Reading a nanobody interface on a bacterial peroxiredoxin

The target is a bacterial protein annotated as a peroxiredoxin. Its binding site spans helices, strands and neighbouring loops, offering a nanobody a mixture of hydrophobic side chains, charges and exposed backbone.

Target sequence: MANSLGIFVTNPDNMQHIMGVTKAAKAKGIKVKVFFTWSGTKLTQDPAWSELVKLADDVSICADSYKKMGFNVEDVPEGLTTEKMATQAQHGDIIENYERYMTL

Starting nanobody: QVQLVESGGGLVQAGGSLRLSCAASGFTVSDWNMAWFRRAPGKEREFVAAIFAVGGLIFYTDSVKGRFTISRDHAKNTVSLQMNSLRPEDTAVYYCATQKEKSFKKYWGQGTRVTVSA

The predicted pose of the binder on its target:
Amino acid sequence: MANSLGIFVTNPDNMQHIMGVTKAAKAKGIKVKVFFTWSGTKLTQDPAWSELVKLADDVSICADSYKKMGFNVEDVPEGLTTEKMATQAQHGDIIENYERYMTL
Amino acid sequence: QVQLVESGGGLVQAGGSLRLSCAASGFTVSDWNMAWFRRAPGKEREFVAAIFAVGGLIFYTDSVKGRFTISRDHAKNTVSLQMNSLRPEDTAVYYCATQKEKSFKKYWGQGTRVTVSA
């Protein structure tokens, strides 16, 4: 059984909730992908960012959103590779390929 | 029983417009996440647009941004995709899809074919 959860992060207000859901899911062996877009990309600067990236199975951000929030796209957030500086196509991956998903 | 039925596909000249519709039954379209995907000949299916129940948030793939508009009509229980400034590379079978937040069940329509001639 491929047990999986996608999390769309669209605003910066819920890092504690994102961490809590991710921890609970991982404790149950659930594969977790987190995609940050719009103002949610500000969470790349949150003190818990590094912990989330290590905990989740896949983390990516919308590069255009990151730029719009005032960040340099060449400043790749801690724990990500350049391939994780992505596009809105990541919505499609989660919608199509993850068993469940939620928006925070 | 959840059902999605797409309509509105056809042949259109480049630069033209087409409106796709997805009639939903078995749920209220504003309560679930609705999306359009497409599959061009010889290619993998790709995301086009979505409108989410939470906050009515709308997302587009980069290649259609500014040209396509996703919307929903609560009275008719439909989701639409207005496609303007069409290009030959928009040629594909377009699929409507839905899933409730946190739910296992995904639903797909049968698809509607769009052909854009040069």
């Amino acid at each position: 059984m491929a047990n999986s959860l996608g999390i769309f992060v669209t605003n910066p207000d819920n890092m504690q909730h994102i961490m809590g859901v991710t921890k609970a899911a991982k404790a149950k062996g659930i594969k977790v992908k987190v995609f940050f877009t719009w103002s949610g990309t500000k969470l790349t600067q949150d003190p818990a960012w590094s912990e989330l990236v290590k905990l989740a199975d896949d983390v990516s951000i919308c590069a255009d959103s990151y730029k719009k929030m005032g960040f340099n796209v060449e400043d790749v957030p801690e724990g990500l590779t350049t391939e994780k500086m992505a596009t809105q196509a990541q919505h499609g991956d989660i919608i199509e390929n993850y068993e469940r998903y939620m928006t925070l | 029983q959840v059902q999605l039925v797409e309509s509105g596909g056809g042949l259109v000249q480049a630069g033209g417009s087409l409106r796709l519709s997805c009639a939903a039954s078995g749920f209220t379209v504003s309560d679930w996440n609705m999306a359009w995907f497409r599959r061009a000949p010889g290619k993998e299916r790709e995301f086009v647009a979505a409108i989410f129940a939470v906050g009515g948030l709308i997302f587009y793939t980069d290649s259609v941004k500014g040209r396509f508009t996703i919307s929903r009509d609560h009275a008719k229980n439909t989701v639409s995709l207005q496609m303007n400034s069409l290009r030959p590379e928009d040629t594909a079978v377009y699929y409507c899809a839905t899933q409730k937040e946190k739910s296992f069940k995904k639903y797909w329509g049968q698809g509607t074919r769009v052909t854009v001639s040069a």

All structures and outcomes here are computed, and none has been checked by experiment. Numbering runs sequentially along each chain, without an antibody scheme. Each step makes replacements in the best design so far, called the template.

We begin with Asn33→Tyr/Lys106→Val. Asn33 in CDR1 rests against target Tyr101, while Lys106 in CDR3 hydrogen-bonds to the backbone of target Ile95 and Tyr98. Does the pair compromise recognition? Yes, predicted recognition falls sharply, and no reliable complex emerges. Valine cannot make lysine's side-chain bonds and tyrosine may crowd its neighbour, so either could be responsible.

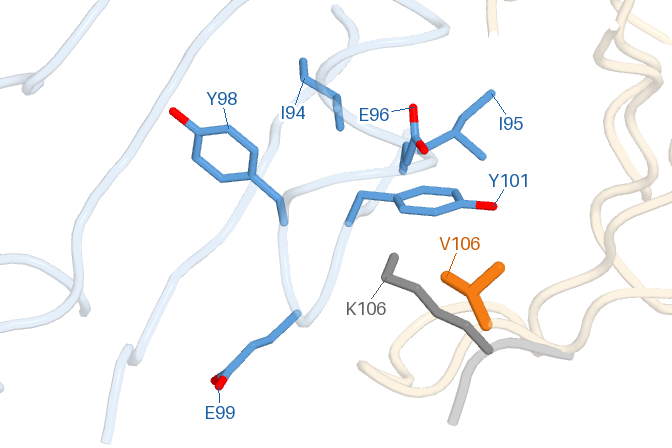
Lys106→Val is laid onto the template's pose near target Ile95 and Tyr98, with the old side chain gray, the new one orange and target residues blue. Only one of the repeated predictions is pictured each time, with dashes for its possible hydrogen bonds; the description keeps to bonds found in a majority of the models.

Next comes Phe104→Ser/Lys106→Arg. Phe104 in CDR3 lies against target Glu99 and Arg100, and Lys106 bonds to the nearby target backbone. Would this binder hold on more firmly? No, it is predicted to hold about as firmly, and the template stays. Serine touches the same residues, suggesting that the ring is dispensable here, while arginine adds a bond to the backbone of target Glu96.

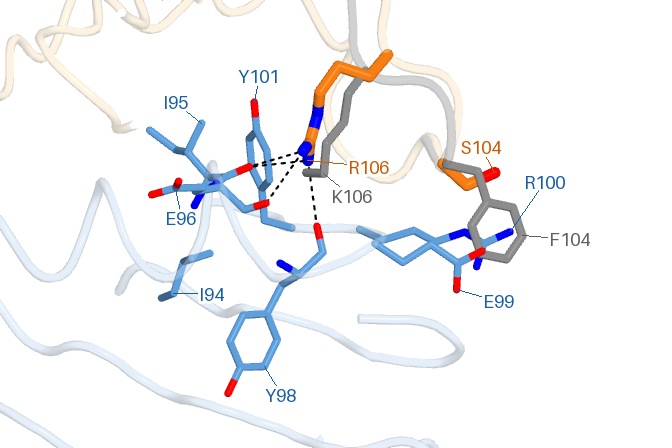
Phe104→Ser/Lys106→Arg is shown beside target Ile95, Glu96, Tyr98, Glu99 and Arg100.

Glu101 in CDR3 touches target Met102 and hydrogen-bonds to both the backbone and side chain of target Thr103. Would the Glu101→Asp variant outcompete the template? No, it is expected to lose by a wide margin, with no convincing placement. Aspartate keeps the charge but is one carbon shorter, so reach probably matters.

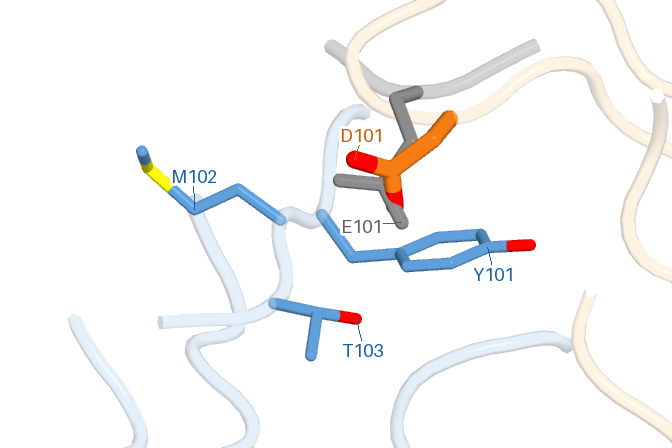
Glu101→Asp is shown beside target Tyr101, Met102 and Thr103.

Glu101→His puts a ring in place of the same partner of target Thr103. Does this affect binding? It seems to: modelled binding weakens greatly, leaving the pose uncertain. Histidine probably cannot reproduce the hydrogen-bond geometry of a carboxylate on a flexible arm.

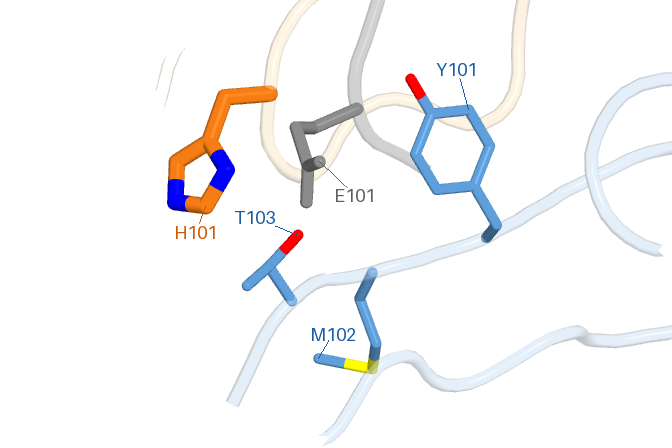
Glu101→His is shown with target Tyr101, Met102 and Thr103.

Now Lys106→Arg comes alone, changing the group that bonds to the backbone of target Ile95 and Tyr98. What happens to complex formation? It is predicted to be strongly disfavoured, with no dependable pose. Arginine is tolerated alongside binder Ser104, so context seems to matter, though the contacts do not explain how.

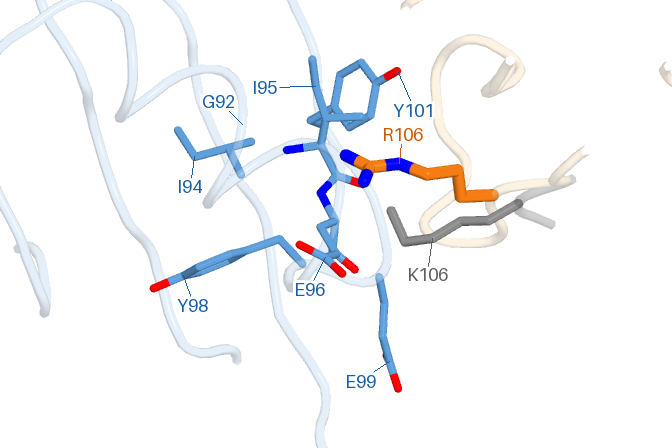
Lys106→Arg is laid onto the template's pose near target Ile95, Glu96 and Tyr98.

Consider Phe52→Leu/Lys102→Val. Phe52 in CDR2 nestles against target Phe8, Ile95 and Tyr101. Lys102 in CDR3 pairs backbone to backbone with target Tyr101 and touches target Met102. Is recognition compromised? Yes, severely in the prediction, which finds no trustworthy complex. Leucine may underfill the hydrophobic patch, or valine may disturb the strand contact; this step cannot separate them.

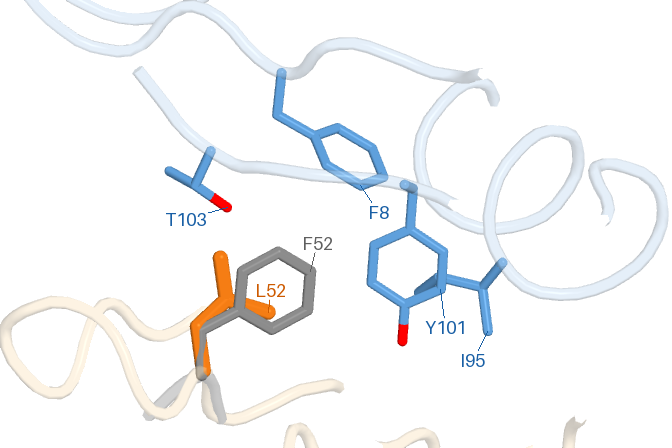
Phe52→Leu is overlaid on the template's pose among target Phe8, Ile95 and Tyr101.

Phe59 in CDR2 leans on target Trp38 and His91. With Phe59→Thr, would the binder hold more firmly? No, it is predicted to hold far less firmly, and its placement is unresolved. A small polar side chain may be a poor partner for these rings.

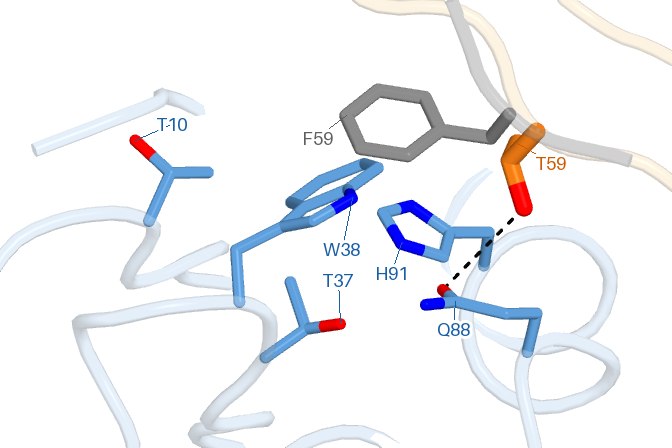
Phe59→Thr is shown near target Trp38, Gln88 and His91.

Glu101→Asn/Phe104→Trp changes both the binder's link to target Thr103 and its contact with target Glu99 and Arg100. Would this variant outcompete the template? No, it is expected to lose heavily, without a credible pose. The earlier replacements of Glu101 make asparagine a suspect, but the bulky tryptophan may contribute.

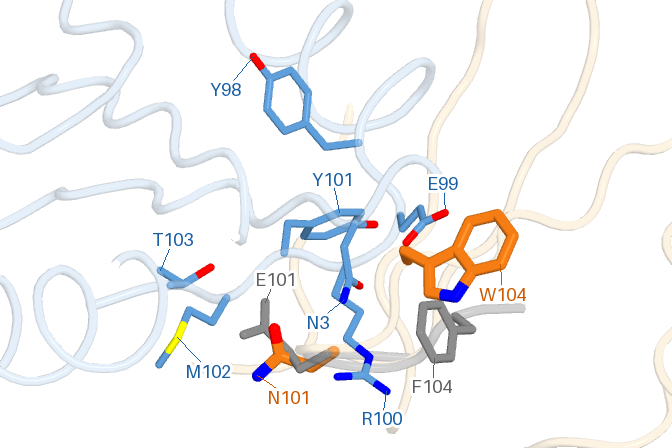
Glu101→Asn/Phe104→Trp is laid onto the template's pose beside target Glu99, Arg100, Met102 and Thr103.

Phe104→Asp exchanges the ring lying on target Glu99 and Arg100 for a short acid. Does binding change? It seems to: predicted binding improves greatly, and this becomes the template. Aspartate keeps those contacts and adds a salt bridge to target Arg100, the likely source of the gain. Elsewhere, binder Phe59 now touches target Gln88.

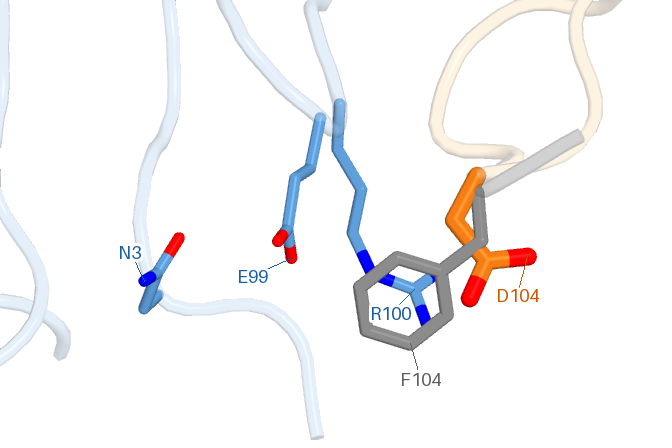
Phe104→Asp is shown with target Asn3, Glu99 and Arg100.

On this template, Glu101→Asp/Lys106→Arg alters the side chains bonded to target Thr103 and to the backbone of target Ile95 and Tyr98. What do you expect for complex formation? It is predicted to be strongly disfavoured, with no clear docking. Each replacement is also harmful alone in the starting design, and Asp104 does not rescue the pair.

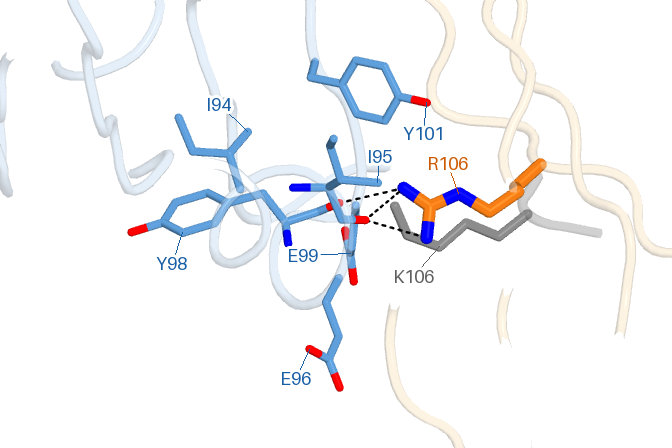
Lys106→Arg is shown near target Ile95, Glu96 and Tyr98.

Binder Asn33 now hydrogen-bonds to target Tyr101 as well as touching it, while Leu57 in CDR2 rests on target Thr10 and Trp38. Does Asn33→Arg/Leu57→Ile compromise recognition? Yes, computed recognition drops steeply, and no pose can be trusted. Arginine may be too long for its space, although the pair leaves the cause open.

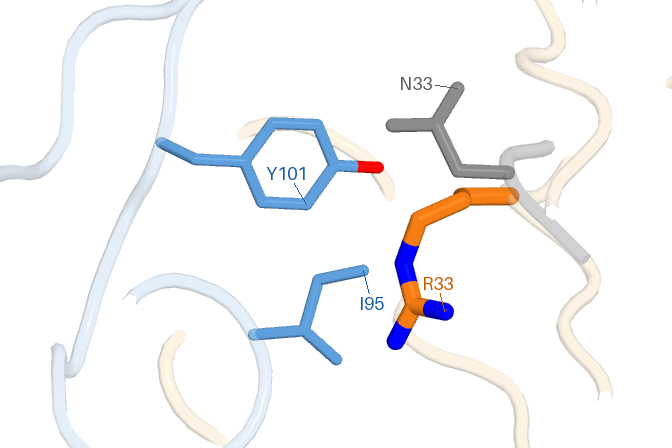
Asn33→Arg is shown beside target Ile95 and Tyr101.

Take Leu57→Ile alone, at the same contact with target Thr10 and Trp38. Would the grip be firmer? No, the modelled grip is weaker. Isoleucine keeps both partners, but binder Phe59 loses touch with target Trp38. Branching closer to the backbone may shift the neighbouring packing.

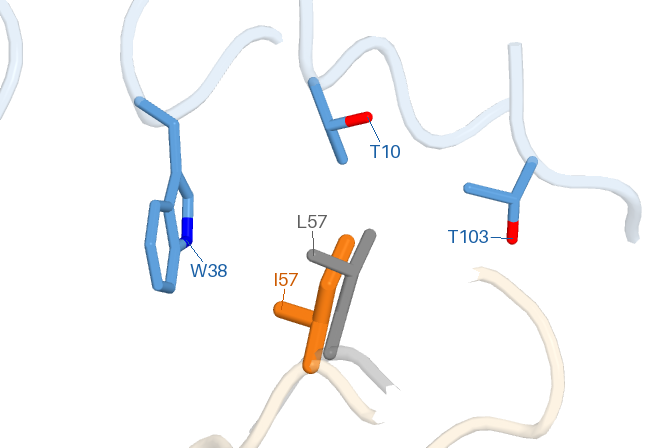
Leu57→Ile is shown with target Thr10, Trp38 and Thr103.

Asn33→Ser shortens the binder side chain that bonds to target Tyr101. Would this variant win against the template? No, it is predicted to fall far behind, with no reliable placement. Serine can form hydrogen bonds, but probably lacks asparagine's reach and fit.

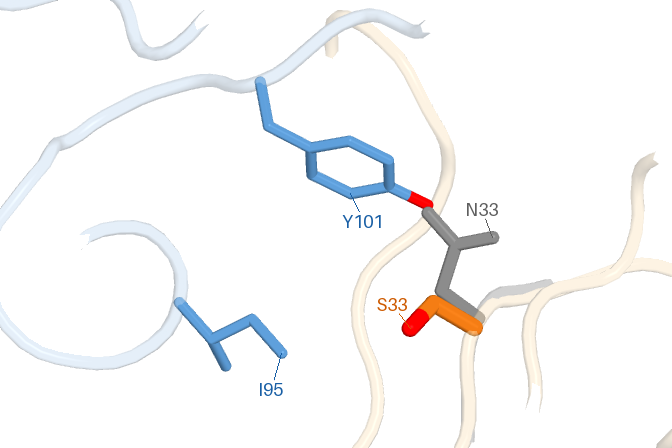
Asn33→Ser is shown near target Ile95 and Tyr101.

In CDR3, Ser103 only grazes target Glu99 and Arg100, whereas Asp104 contacts both and forms the salt bridge. Does Ser103→Asn/Asp104→Ser affect binding? It appears to: predicted binding weakens greatly, and the complex is ill defined. Removing the charge is a plausible cause, though asparagine could also alter the loop.

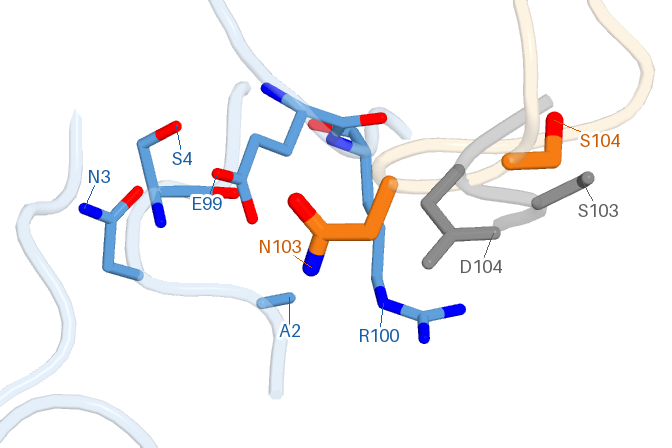
Ser103→Asn/Asp104→Ser is overlaid on the template's pose near target Asn3, Glu99 and Arg100.

Asp104→Glu lengthens the binder's acid paired with target Arg100. How does complex formation respond? It is predicted to be disfavoured. The salt bridge and packing survive, but the carboxylate sits close to target Glu99. Repulsion, or the cost of ordering a longer side chain, may explain the loss.

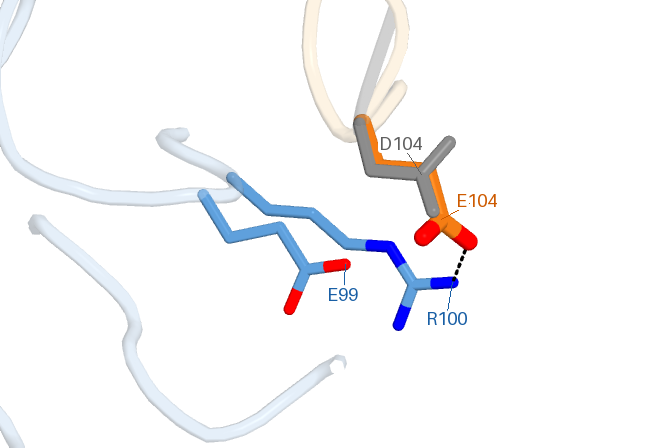
Asp104→Glu is shown beside target Glu99 and Arg100.

Back in CDR2, Ile58 brushes target Trp38, and Phe59 lies against target Trp38, Gln88 and His91. Does Ile58→Val/Phe59→Pro compromise recognition? No, predicted recognition improves greatly, and both replacements enter the template. Proline keeps phenylalanine's partners, while valine makes no lasting target contact. Binder Phe52 trades target Tyr101 for His91, and binder Lys106 gains contact with target Glu99. Proline may steady the backbone while offering a compact nonpolar surface, but neither replacement can be credited alone.

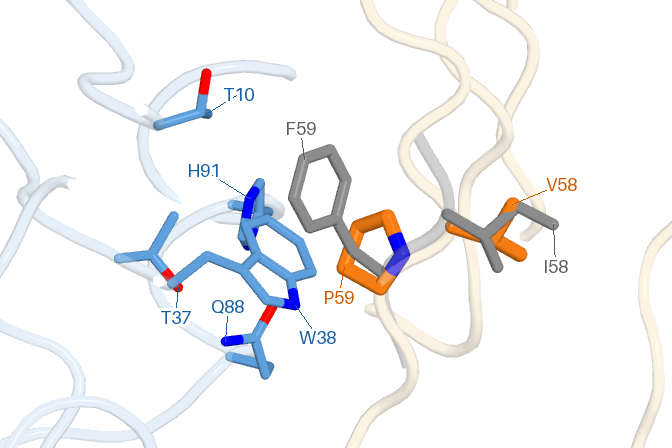
Ile58→Val/Phe59→Pro is shown with target Trp38, Gln88 and His91.

Binder Phe52 now sits among target Phe8, His91 and Ile95, while Gly55 in the same loop has no stable partner on the target. Would Phe52→Tyr/Gly55→Arg give a firmer hold? Yes, the predicted hold is firmer, and the pair is carried forward. Tyrosine preserves the packing and hydrogen-bonds to target His91, arginine bonds to target Thr10, and binder Glu101 settles against target Thr103. Either new hydrogen bond could underlie the gain.

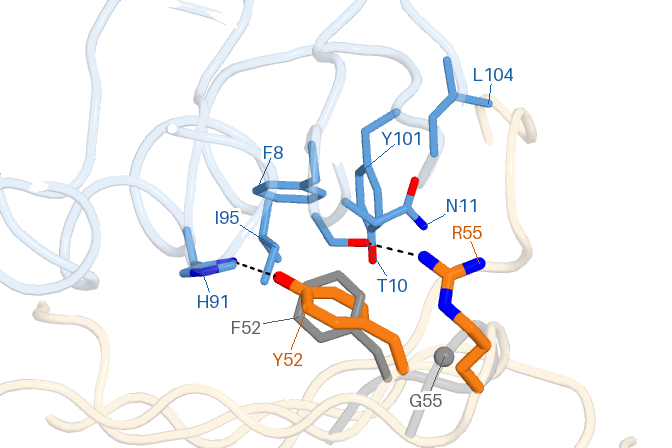
Phe52→Tyr/Gly55→Arg is shown among target Phe8, Thr10, His91 and Ile95.

Binder Pro59 touches target Trp38, Gln88 and His91. Would the Pro59→Ile variant outcompete the template? No, it is expected to lose badly. Isoleucine gives up target Trp38, binder Tyr52 leaves target Ile95, and target Thr103 loses its contact with binder Val54 and its side-chain bond to binder Glu101. New contacts, including a salt bridge from binder Lys65 to target Asp64, do not compensate. Such scattered changes suggest that this position helps seat the whole binder.

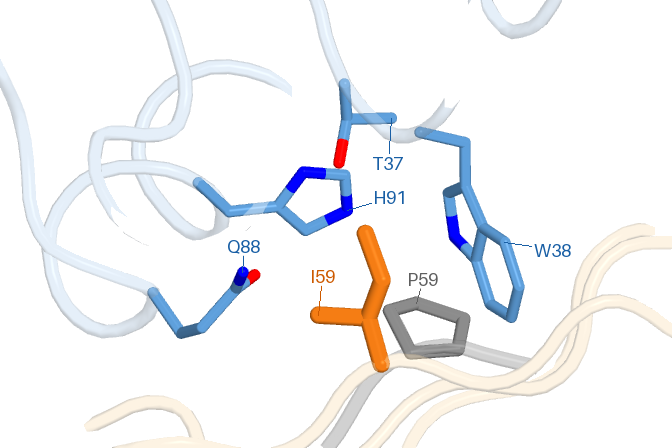
Pro59→Ile is shown beside target Trp38, Gln88 and His91.

Binder Arg55 bonds to target Thr10, while Gln99 in CDR3 bonds to the backbone of target Glu99 and touches target Tyr101. Does Arg55→Thr/Gln99→Arg affect binding? It seems to: modelled binding weakens greatly. Arg99 adds bonds to the backbone of target Ile95 and Tyr98, but Thr55 loses the Thr10 bond and only skims target Thr103. Binder Tyr52, Val54 and Asp104 also lose packing against target Ile95, Thr103 and Arg100, respectively. These losses apparently outweigh the gains, whichever replacement causes them.

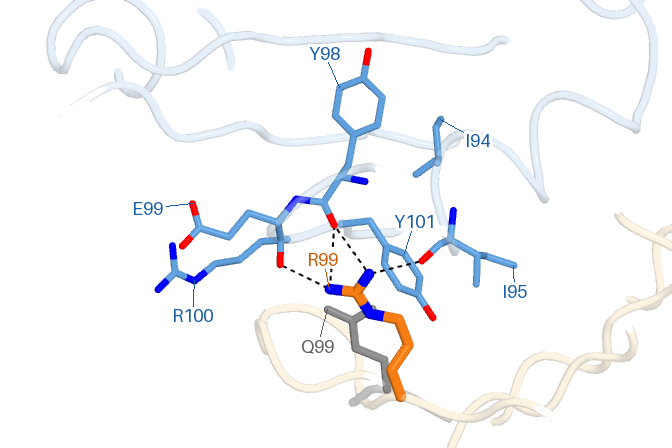
Gln99→Arg is shown near target Ile95, Tyr98, Glu99 and Tyr101.

The best design carries Phe52→Tyr/Gly55→Arg/Ile58→Val/Phe59→Pro/Phe104→Asp. It is predicted to bind far better than the start, and its interface is modelled with confidence.

Final nanobody: QVQLVESGGGLVQAGGSLRLSCAASGFTVSDWNMAWFRRAPGKEREFVAAIYAVRGLVPYTDSVKGRFTISRDHAKNTVSLQMNSLRPEDTAVYYCATQKEKSDKKYWGQGTRVTVSA

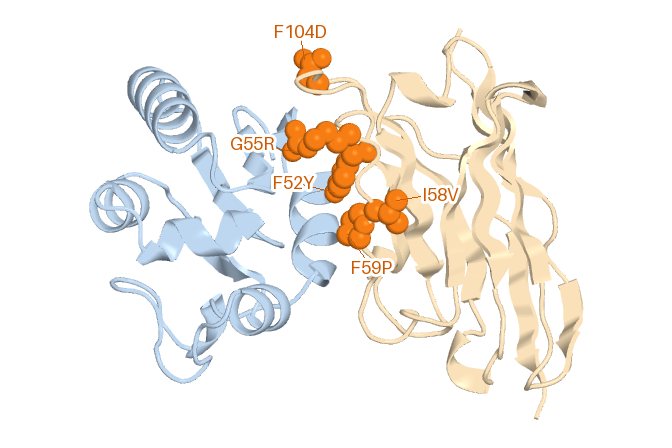
The final complex is shown with the target pale blue, the binder pale orange and side chains that differ from the start as orange spheres.

What, then, does this target want? Along its strand, the predictions favour precise polar contacts from CDR3: a glutamate at 101 long enough to reach target Thr103, backbone pairing from Lys102, and a short acid at 104 for target Arg100, even though target Glu99 is close by in the final model. They also favour keeping binder Lys106 against the target backbone and binder Asn33 against target Tyr101.

In CDR2, the favoured arrangement has an aromatic ring at 52 against target Phe8 and Ile95, best as tyrosine together with Arg55, and places Leu57 and Pro59, accompanied by Val58, against target Trp38. The binder's framework Phe37 and Phe47 cover the target helix and its Arg45 pairs with target Glu96, though no step tests these.

The predictions discourage shortening binder Glu101 or Asn33, lengthening the acid at 104, and placing side chains that branch next to the backbone at 57 or 59. On this surface, even a replacement that keeps charge or hydrophobicity can lower predicted affinity when its length or shape differs.